Substitutions in a nanobody against an ArsR family regulator

The target is an ArsR family transcriptional regulator from Desulfovibrionaceae, possibly a single domain of it.

Target sequence: MAEKKGFDPDKLRTLIENGKTFSEIKDELDIAPATLKSHLLKLIQLDGKVYEIPEMGTRSFNPKVTKNGLKLSKQKVDALGFTEGKQVKIEKIADGEIKITQLD

Starting nanobody, numbered sequentially along the chain: EVQLVESGGGLVQPGGSLRLSCAASGRTSSVRFMGWYRQAPGKGRELVAGILTRSDFTGYADSVKGRFTISRDNAKNTLYLQMNSLRPEDTAVYYCAFLDSSSTGTVGDPGSYWGQGTLVTVSS

Folding the sequences together gives this model.
């Protein structure tokens, strides 16, 4: 295949394997967000394996604690594997550290 | 174990539309990628569209971008592919695949689950 403008699978793979975020990769490769998403799919097809880029689709999974507490959006809750309507158990592991487990 | 059953294929004229469905049964909580693949006669299997389940990222092959839309309904455990403005070159057997975190992407490997395929024919 003639080298497509902007698709560099080796560089993209290296950036992903080095743990770079979506924004960092987009800026390093100097491409639009939609282009990076397209290149990710091409890389998945090329290598035949799943690649994930941190903070894709959201700016962060790290919400801030505010005067209104700590909130997780439905999209984040779904992405973390929790099911709507199910109760959760919250356990303190240490100061500033909790574990949240879905109950049946 | 996950079992996948595709439906919605058929014969359609150029410019027409079809909606493919992929119903999953079994435990899918470890699935990280859901994709539609196609294989035309004499060609290799091509990834057409995919969803990364943890981020909800969707992506499309250049050949279908703007014409196909991948979506899912987590309550029904179903993956969809809406195909619009169909062309004769879209003729293929379409497969859905679910890949979990242990998948190497090879058909038949642990963590890779595939349907039997549904034929889409785009012809006058």
């Amino acid at each position: 295949m003639a080298e497509k403008k902007g698709f560099d699978p080796d560089k993209l793979r290296t950036l992903i394997e080095n743990g770079k975020t979506f924004s960092e990769i987009k800026d390093e490769l100097d491409i639009a967000p939609a282009t990076l998403k397209s290149h990710l799919l091409k890389l998945i097809q090329l290598d035949g394996k799943v690649y994930e880029i941190p903070e894709m689709g959201t700016r962060s999974f790290n919400p801030k604690v505010t005067k209104n507490g700590l909130k997780l959006s439905k999209q984040k809750v779904d992405a973390l594997g929790f099911t709507e309507g199910k109760q959760v158990k919250i356990e303190k592991i240490a100061d500033g550290e909790i574990k949240i487990t879905q109950l049946d | 174990e996950v079992q996948l059953v595709e439906s919605g294929g058929g014969l359609v004229q150029p410019g027409g539309s079809l909606r493919l469905s992929c119903a999953a049964s079994g435990r899918t909580s470890s699935v990280r990628f859901m994709g539609w693949y196609r294989q035309a006669p004499g060609k290799g299997r091509e990834l057409v569209a995919g969803i990364l389940t943890r981020s909800d990222f969707t992506g499309y092959a250049d050949s279908v971008k703007g014409r196909f839309t991948i979506s899912r309904d987590n309550a029904k455990n179903t993956l969809y592919l809406q195909m619009n403005s169909l062309r004769p070159e879209d003729t293929a057997v379409y497969y859905c695949a679910f890949l979990d975190s242990s998948s190497t992407g090879t058909v038949g490997d642990p963590g890779s689950y595939w349907g039997q395929g549904t034929l889409v024919t785009v012809s006058s």

All structures here are models, and the effects on binding are computed estimates that no experiment has tested.

Round 1 makes the substitution D56F in CDR2, and the variant is predicted to bind about as well as the starting design. The aspartate only grazes target Q75, whereas the phenylalanine lies against target F61, K76, A79 and L80. Binder R32 and S103 also gain contacts, with target V50 and the G48 backbone respectively. The added contacts bring no clear benefit, and the starting design remains the current lead.

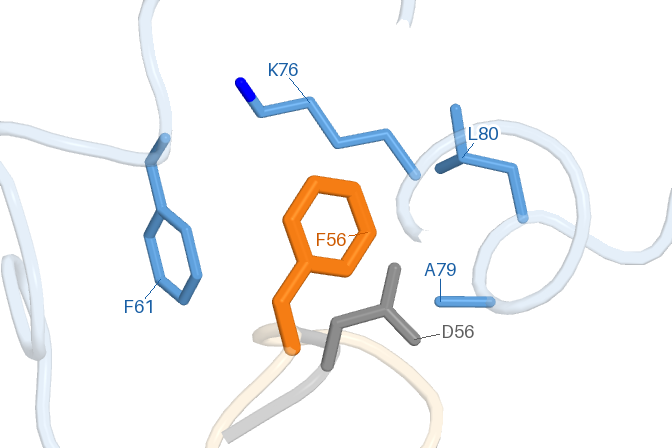
D56F near target F61, K76, A79 and L80, with the old binder laid onto the new pose; the old side chain is gray, the new one orange and the target's residues blue. Dashes in these pictures mark polar contacts in a single prediction; only those that persist from model to model count as bonds in the text.

Round 2 pairs L52K with T58I, both in CDR2. Predicted binding is much worse. In the current lead, L52 lightly brushes target L40, V50, Y51, E52 and M56, while T58 has no stable contact. The variant cannot be placed reliably on the target. A charged lysine may be hard to accommodate in this largely nonpolar patch, though its effect cannot be separated from that of T58I.

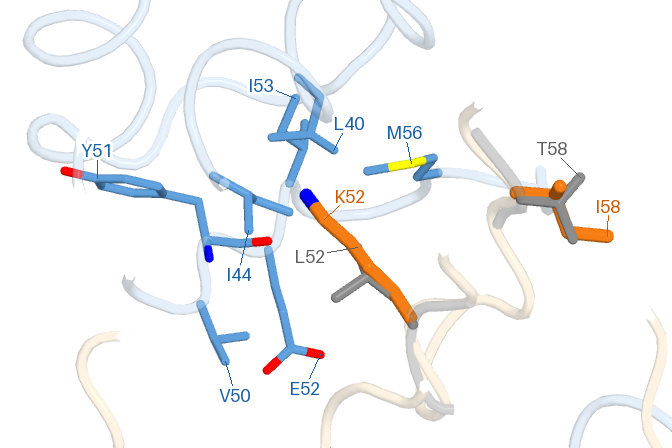
L52K and T58I laid onto the earlier design's pose, near target L40, I44, V50, Y51, E52, I53 and M56.

In round 3, T104P and S112A in CDR3 leave predicted binding essentially unchanged. T104 skims target G48 and K49, and proline gives up even that contact. Neither serine nor alanine at 112 engages the target steadily. Both side chains appear to contribute little, and neither substitution is kept.

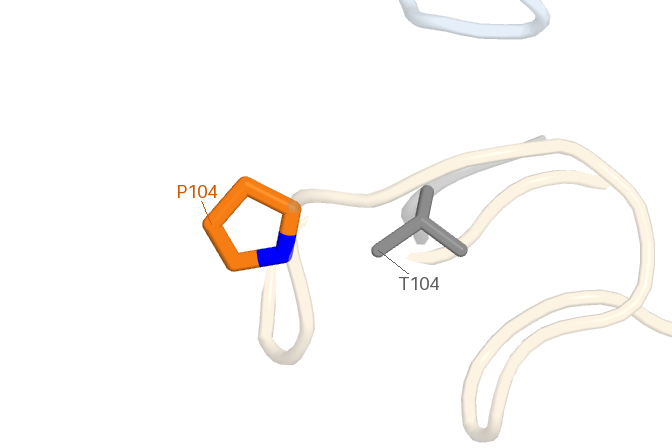
T104P, with the old binder laid onto the new pose and no target residue close enough to draw.

Round 4 tries L52Y, which is predicted to bind on a par with the current lead. Tyrosine packs against target L40, V50, Y51, E52 and M56, all of which leucine only brushes, and hydrogen bonds to the Y51 backbone. Binder F57 also reaches target F22. The site evidently has room for an uncharged ring, but the closer packing yields no predicted advantage, so L52 stays.

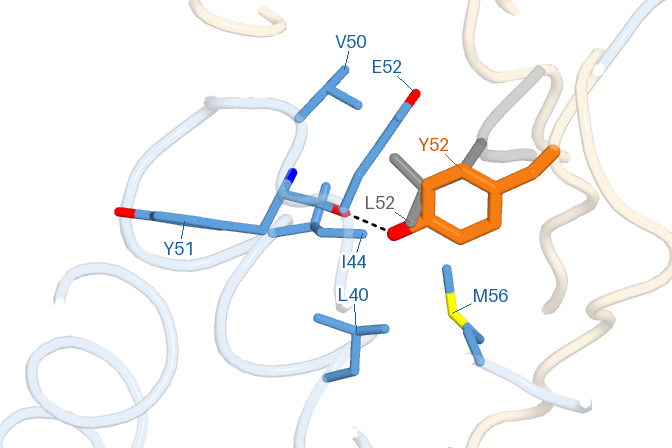
L52Y among target L40, I44, V50, Y51, E52 and M56.

D56E, in round 5, makes no appreciable difference to predicted binding. The longer acidic side chain loses the faint contact with target Q75 and finds no steady partner, while binder R32 picks up packing with target V50. The current lead stands.

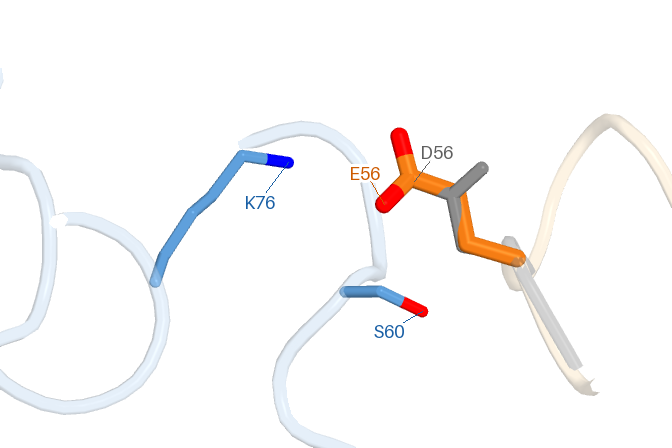
D56E near target S60 and K76, with the old binder laid onto the new pose.

Round 6 combines R54H and F57Q in CDR2, and this design is predicted to bind worse. In the current lead, R54 forms a salt bridge with target E52, and F57 rests on target K37, L40 and M56. The variant has no dependable pose. Histidine is shorter than arginine and mostly neutral, and glutamine puts a polar amide where a nonpolar ring sat, so either could account for the loss.

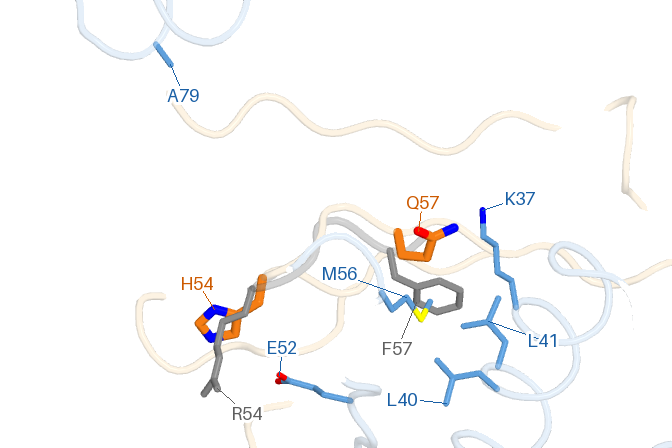
R54H and F57Q with target K37, L40, L41, E52, M56 and A79.

Round 7 introduces G59T in CDR2, and predicted binding worsens. The glycine sits at the edge of contact with target L41, and the threonine variant gives no trustworthy pose. Threonine branches close to the backbone and carries a hydroxyl, which may fit poorly beside that leucine. The substitution is dropped.

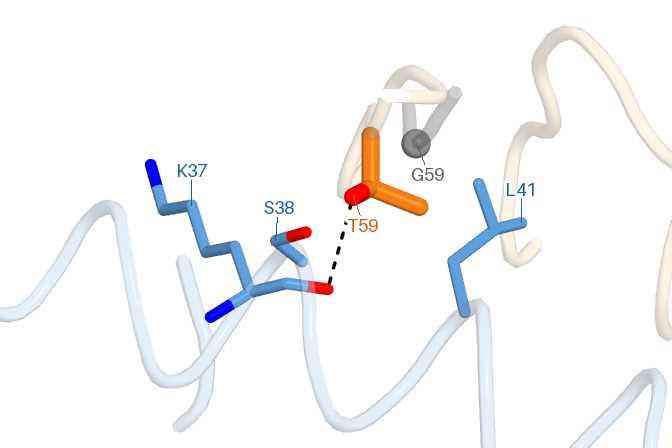
G59T beside target K37, S38 and L41.

Round 8 makes L99V in CDR3, and the variant is predicted to bind better. Both side chains pack against target V50, so the difference shows up further along the loop. Binder G105 gains a backbone-to-backbone hydrogen bond with target V50, and binder V107 gains one with target G48 and packs against it. The shorter valine may let CDR3 settle along this target loop. The L99V design becomes the current lead.

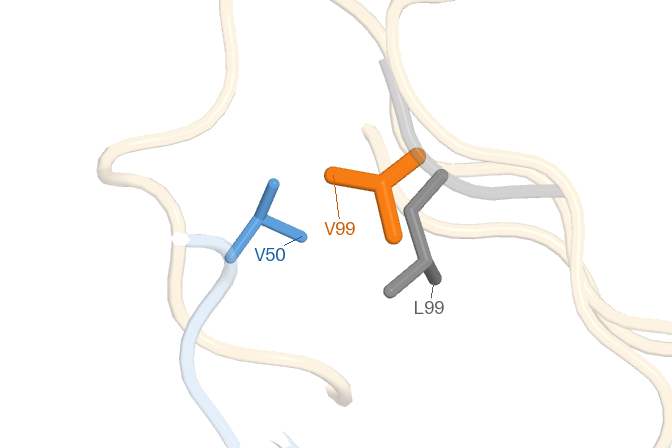
L99V next to target V50.

With F33W in CDR1 and T106V in CDR3, the round 9 design is predicted to bind better than the current lead. Tryptophan covers the same target residues as phenylalanine, I44 and V50, with a larger ring system. T106 only skims target G48 and K49, whereas valine packs against K49, plausibly along its hydrocarbon stem. Binder F57 gains contact with target L41, and binder D62 loses a hydrogen bond to target S38. Better nonpolar packing is a reasonable explanation, but the credit cannot be divided. Both substitutions are carried forward.

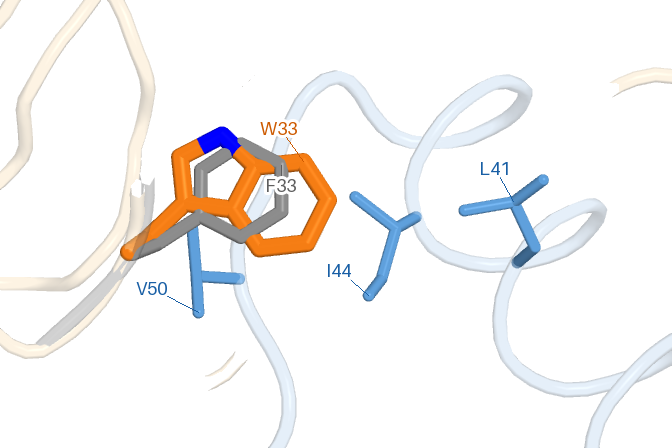
F33W near target L41, I44 and V50, with the old binder laid onto the new pose.

Round 10 tests S55N in CDR2 together with V106G. The pair is predicted to bind worse. S55 packs against target M56, while asparagine makes only glancing contact with target I53, M56 and Q75. Glycine at 106 gives up the packing on target K49, and binder V107 loses its backbone hydrogen bond to target G48. Binder R32 gains packing and a hydrogen bond at target V50, apparently too little to compensate. A looser CDR3, the altered CDR2 or both may be responsible.

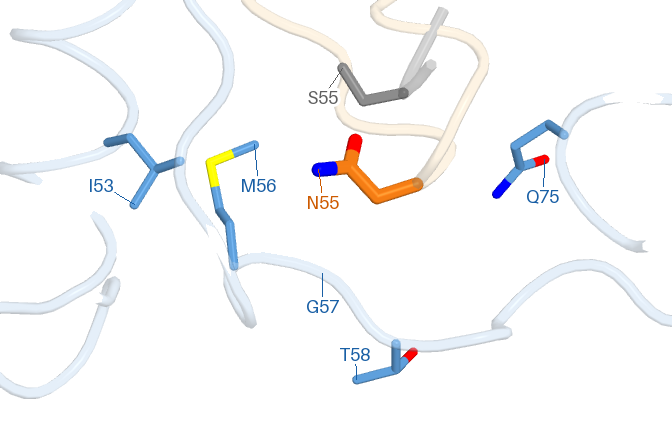
S55N with target I53, M56, G57, T58 and Q75.

Round 11 joins S55N to F57M, and the result is predicted to bind much worse. This time N55 hydrogen bonds to the backbone of target M56, in place of serine's packing. M57 retains the phenylalanine's contacts with target K37 and M56 but not with L41, and binder L52 gains packing on target M56. These modest shifts do not explain so large a drop, and neither substitution can be singled out.

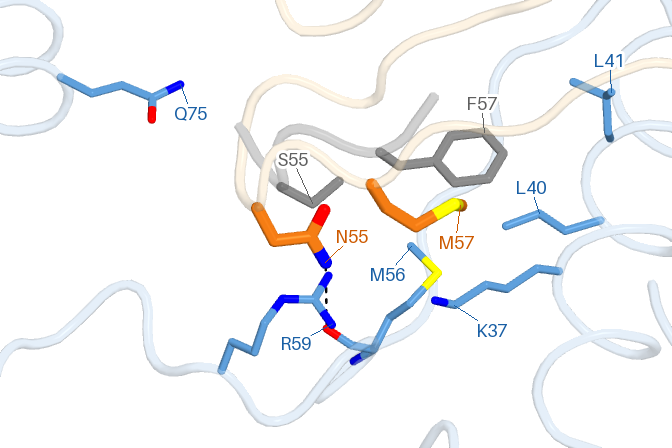
S55N and F57M with target K37, L40, L41, M56, R59 and Q75.

For round 12, the substitutions are F57G and T104I, and predicted binding falls sharply. Glycine removes the ring that lies against target K37, L41 and M56, while T104 has only a marginal contact with target K49 to lose. No reliable pose emerges. The missing nonpolar side chain at 57 is the likelier cause, although T104I is not tested alone.

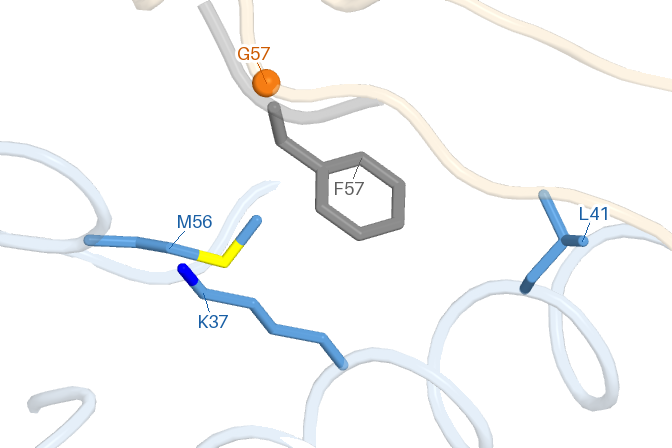
F57G laid onto the earlier design's pose, near target K37, L41 and M56.

Round 13 tries W33M, which is predicted to bind worse. Methionine still packs against target I44 and V50, but binder F57 loses contact with target L41, and framework residue R45 gains a backbone hydrogen bond to target Q45. A broad, rigid ring probably fills this spot better than a thin, flexible chain. W33 is retained.

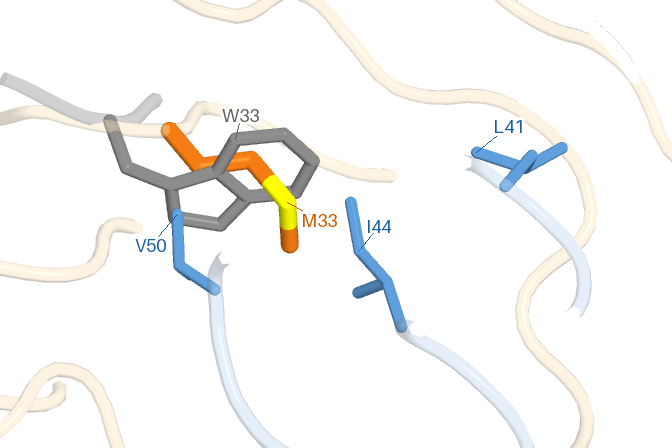
W33M beside target L41, I44 and V50.

Round 14 changes two CDR2 residues, G50L and R54M. The variant is predicted to bind much worse. Leucine packs against target L41, which glycine hardly reaches, but methionine cannot keep the salt bridge to target E52 and merely grazes target F61 and A79. The pose shifts, and binder W33, L47 and F57 lose their packing on target I44, Q45 and L41 respectively. New contacts from binder R45 to target Q45 and binder L52 to target M56 do not make up for this. The lost charge pair, crowding at 50 or both could lie behind the shift.

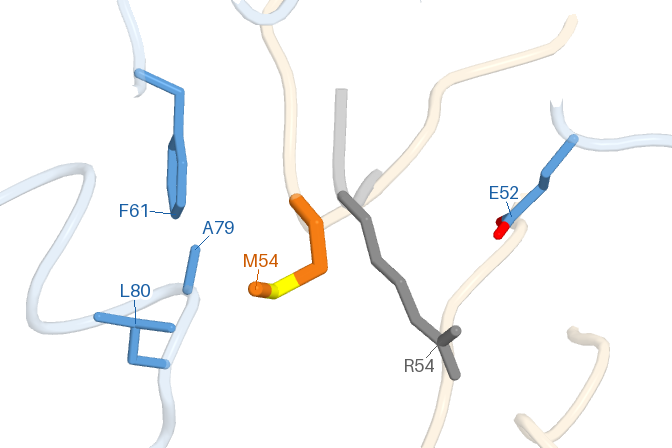
R54M with target E52, F61, A79 and L80.

L52R, in round 15, is predicted to bind much worse than the current lead. Leucine's light contacts with target L40, V50, Y51, E52 and M56 give way to a model with no dependable pose. Since tyrosine is tolerated here, size alone is an unlikely cause. Together with round 2, this suggests that a positive charge suits the patch poorly, even with target E52 nearby.

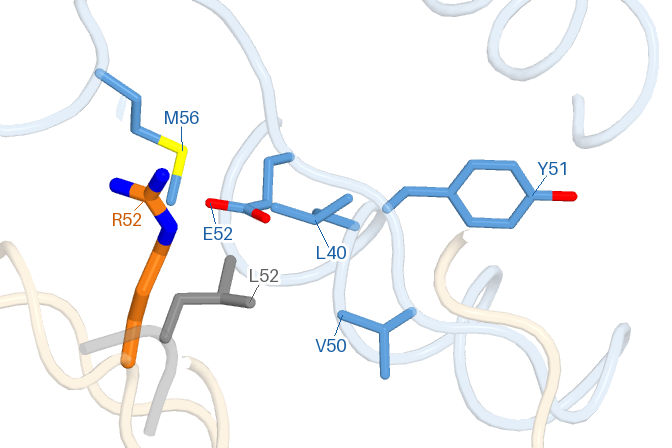
L52R laid onto the earlier design's pose, near target L40, V50, Y51, E52 and M56.

Round 16 makes D56T, and predicted binding holds level. Threonine trades the slight contact with target Q75 for packing on target G57 and a hydrogen bond to its backbone. Aromatic, acidic and small polar replacements have now all been neutral, so this position seems to matter little. D56 stays.

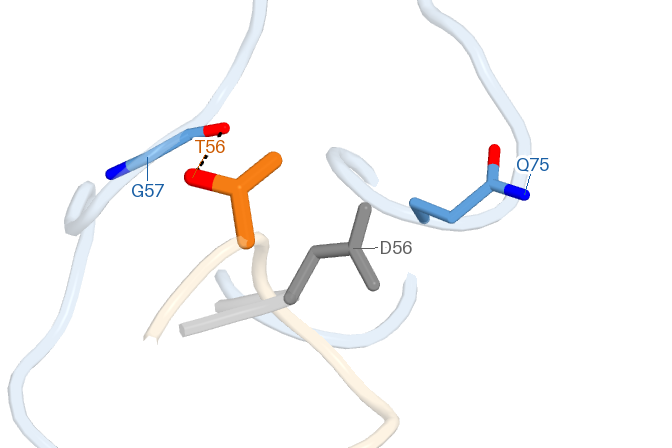
D56T near target G57 and Q75.

In round 17, the G59H variant is predicted to bind much worse. The glycine's faint contact with target L41 is replaced by a model that cannot be placed with confidence. Like threonine, histidine brings polar atoms next to a nonpolar target residue, and its rigid ring may also crowd binder F57. The current lead is unchanged.

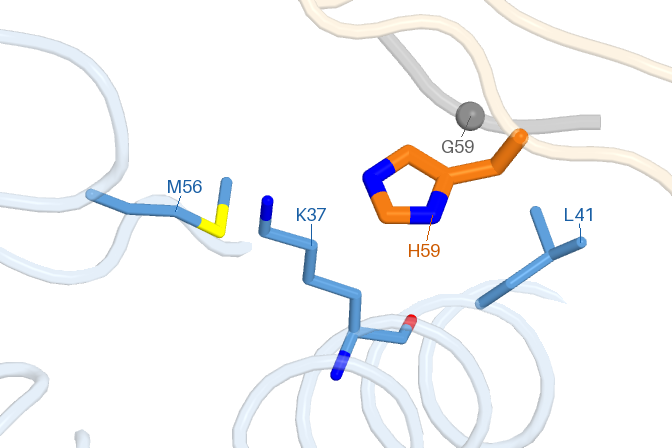
G59H near target K37, L41 and M56.

Round 18 combines F57M and G59L, and this design is predicted to bind better. The pose shifts. Leucine packs against target K37, L40 and L41, where glycine only grazed L41. Compared with phenylalanine, M57 keeps target K37, leaves L41 and M56, and reaches F22. Binder D62 regains its hydrogen bond to target S38. A nonpolar side chain at 59 seems to suit this helical surface, perhaps with the flexible methionine making room for it. F57M also appears in the much poorer round 11 design, and G59L is never tested alone, so the gain belongs to the pair. This becomes the current lead.

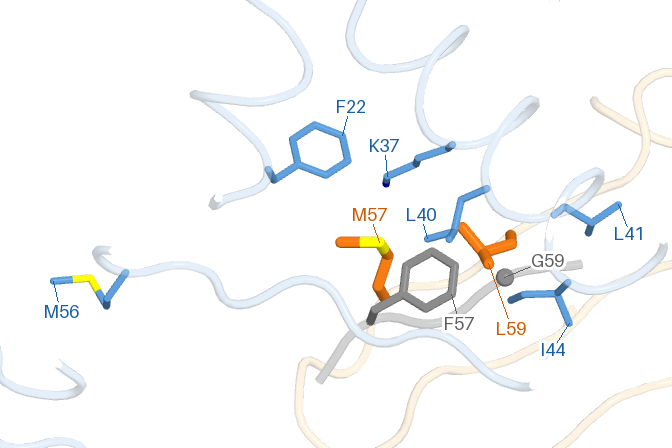
F57M and G59L with target F22, K37, L40, L41, I44 and M56.

Round 19 tries V106I, with no meaningful change in predicted binding. Isoleucine packs against target K49 just as valine does, and binder M57 gains contact with target E55. The extra carbon appears to add little, so V106 stays.

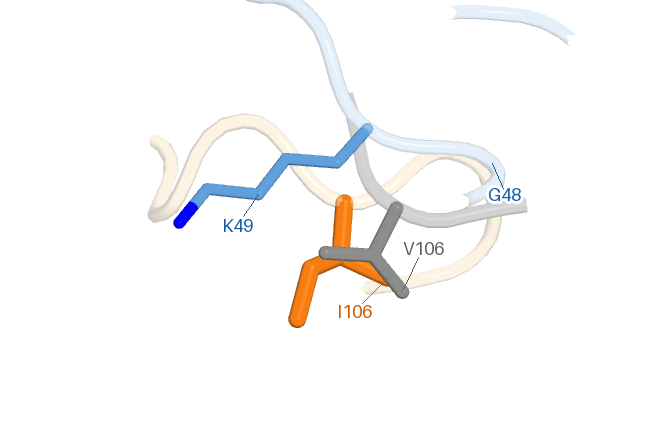
V106I beside target G48 and K49.

The best design overall is the one from round 18, carrying F33W, F57M, G59L, L99V and T106V. It is predicted to bind much better than the starting nanobody, and its interface is modeled with confidence.

Final sequence: EVQLVESGGGLVQPGGSLRLSCAASGRTSSVRWMGWYRQAPGKGRELVAGILTRSDMTLYADSVKGRFTISRDNAKNTLYLQMNSLRPEDTAVYYCAFVDSSSTGVVGDPGSYWGQGTLVTVSS

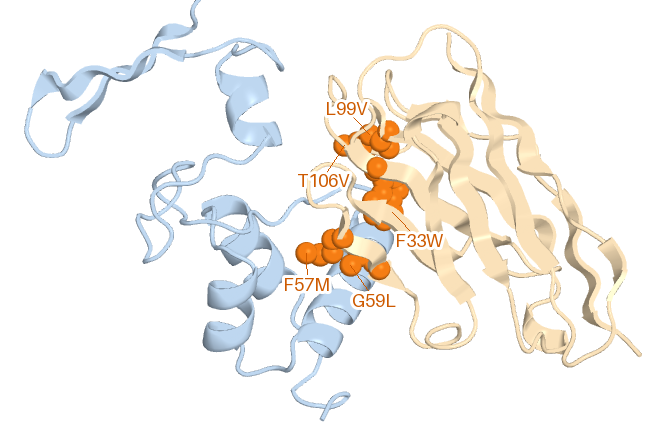
The whole final complex, with the target pale blue, the binder pale orange and the side chains that differ from the start as orange spheres.

Against this target, the predictions favor nonpolar coverage of the helical surface and close backbone pairing with the neighboring loop. On the binder, that means a large aromatic at 33 over target I44 and V50, and methionine at 57 together with leucine at 59 over target F22, K37, L40 and L41. Framework L47 adds packing on target L41, I44 and Q45. In CDR3, they favor valine at 99 against target V50 and valine or isoleucine at 106 against target K49, with binder G105 and V107 hydrogen bonding to the backbone of target V50 and G48.

Charged partners complete the modeled interface: binder R32 and R54 pair with target E52, and binder D62 pairs with target K42 and hydrogen bonds to S38. Both variants that replace R54 fare worse, though each carries a second substitution.

The predictions argue against arginine at binder position 52, methionine at 33, and threonine or histidine at 59. Lysine at 52, leucine at 50, asparagine at 55, glutamine or glycine at 57 and glycine at 106 are also suspect, on evidence from paired substitutions only. Extra contacts from position 56 or from a tyrosine at 52 bring no predicted gain, so a more crowded interface is not in itself a better one.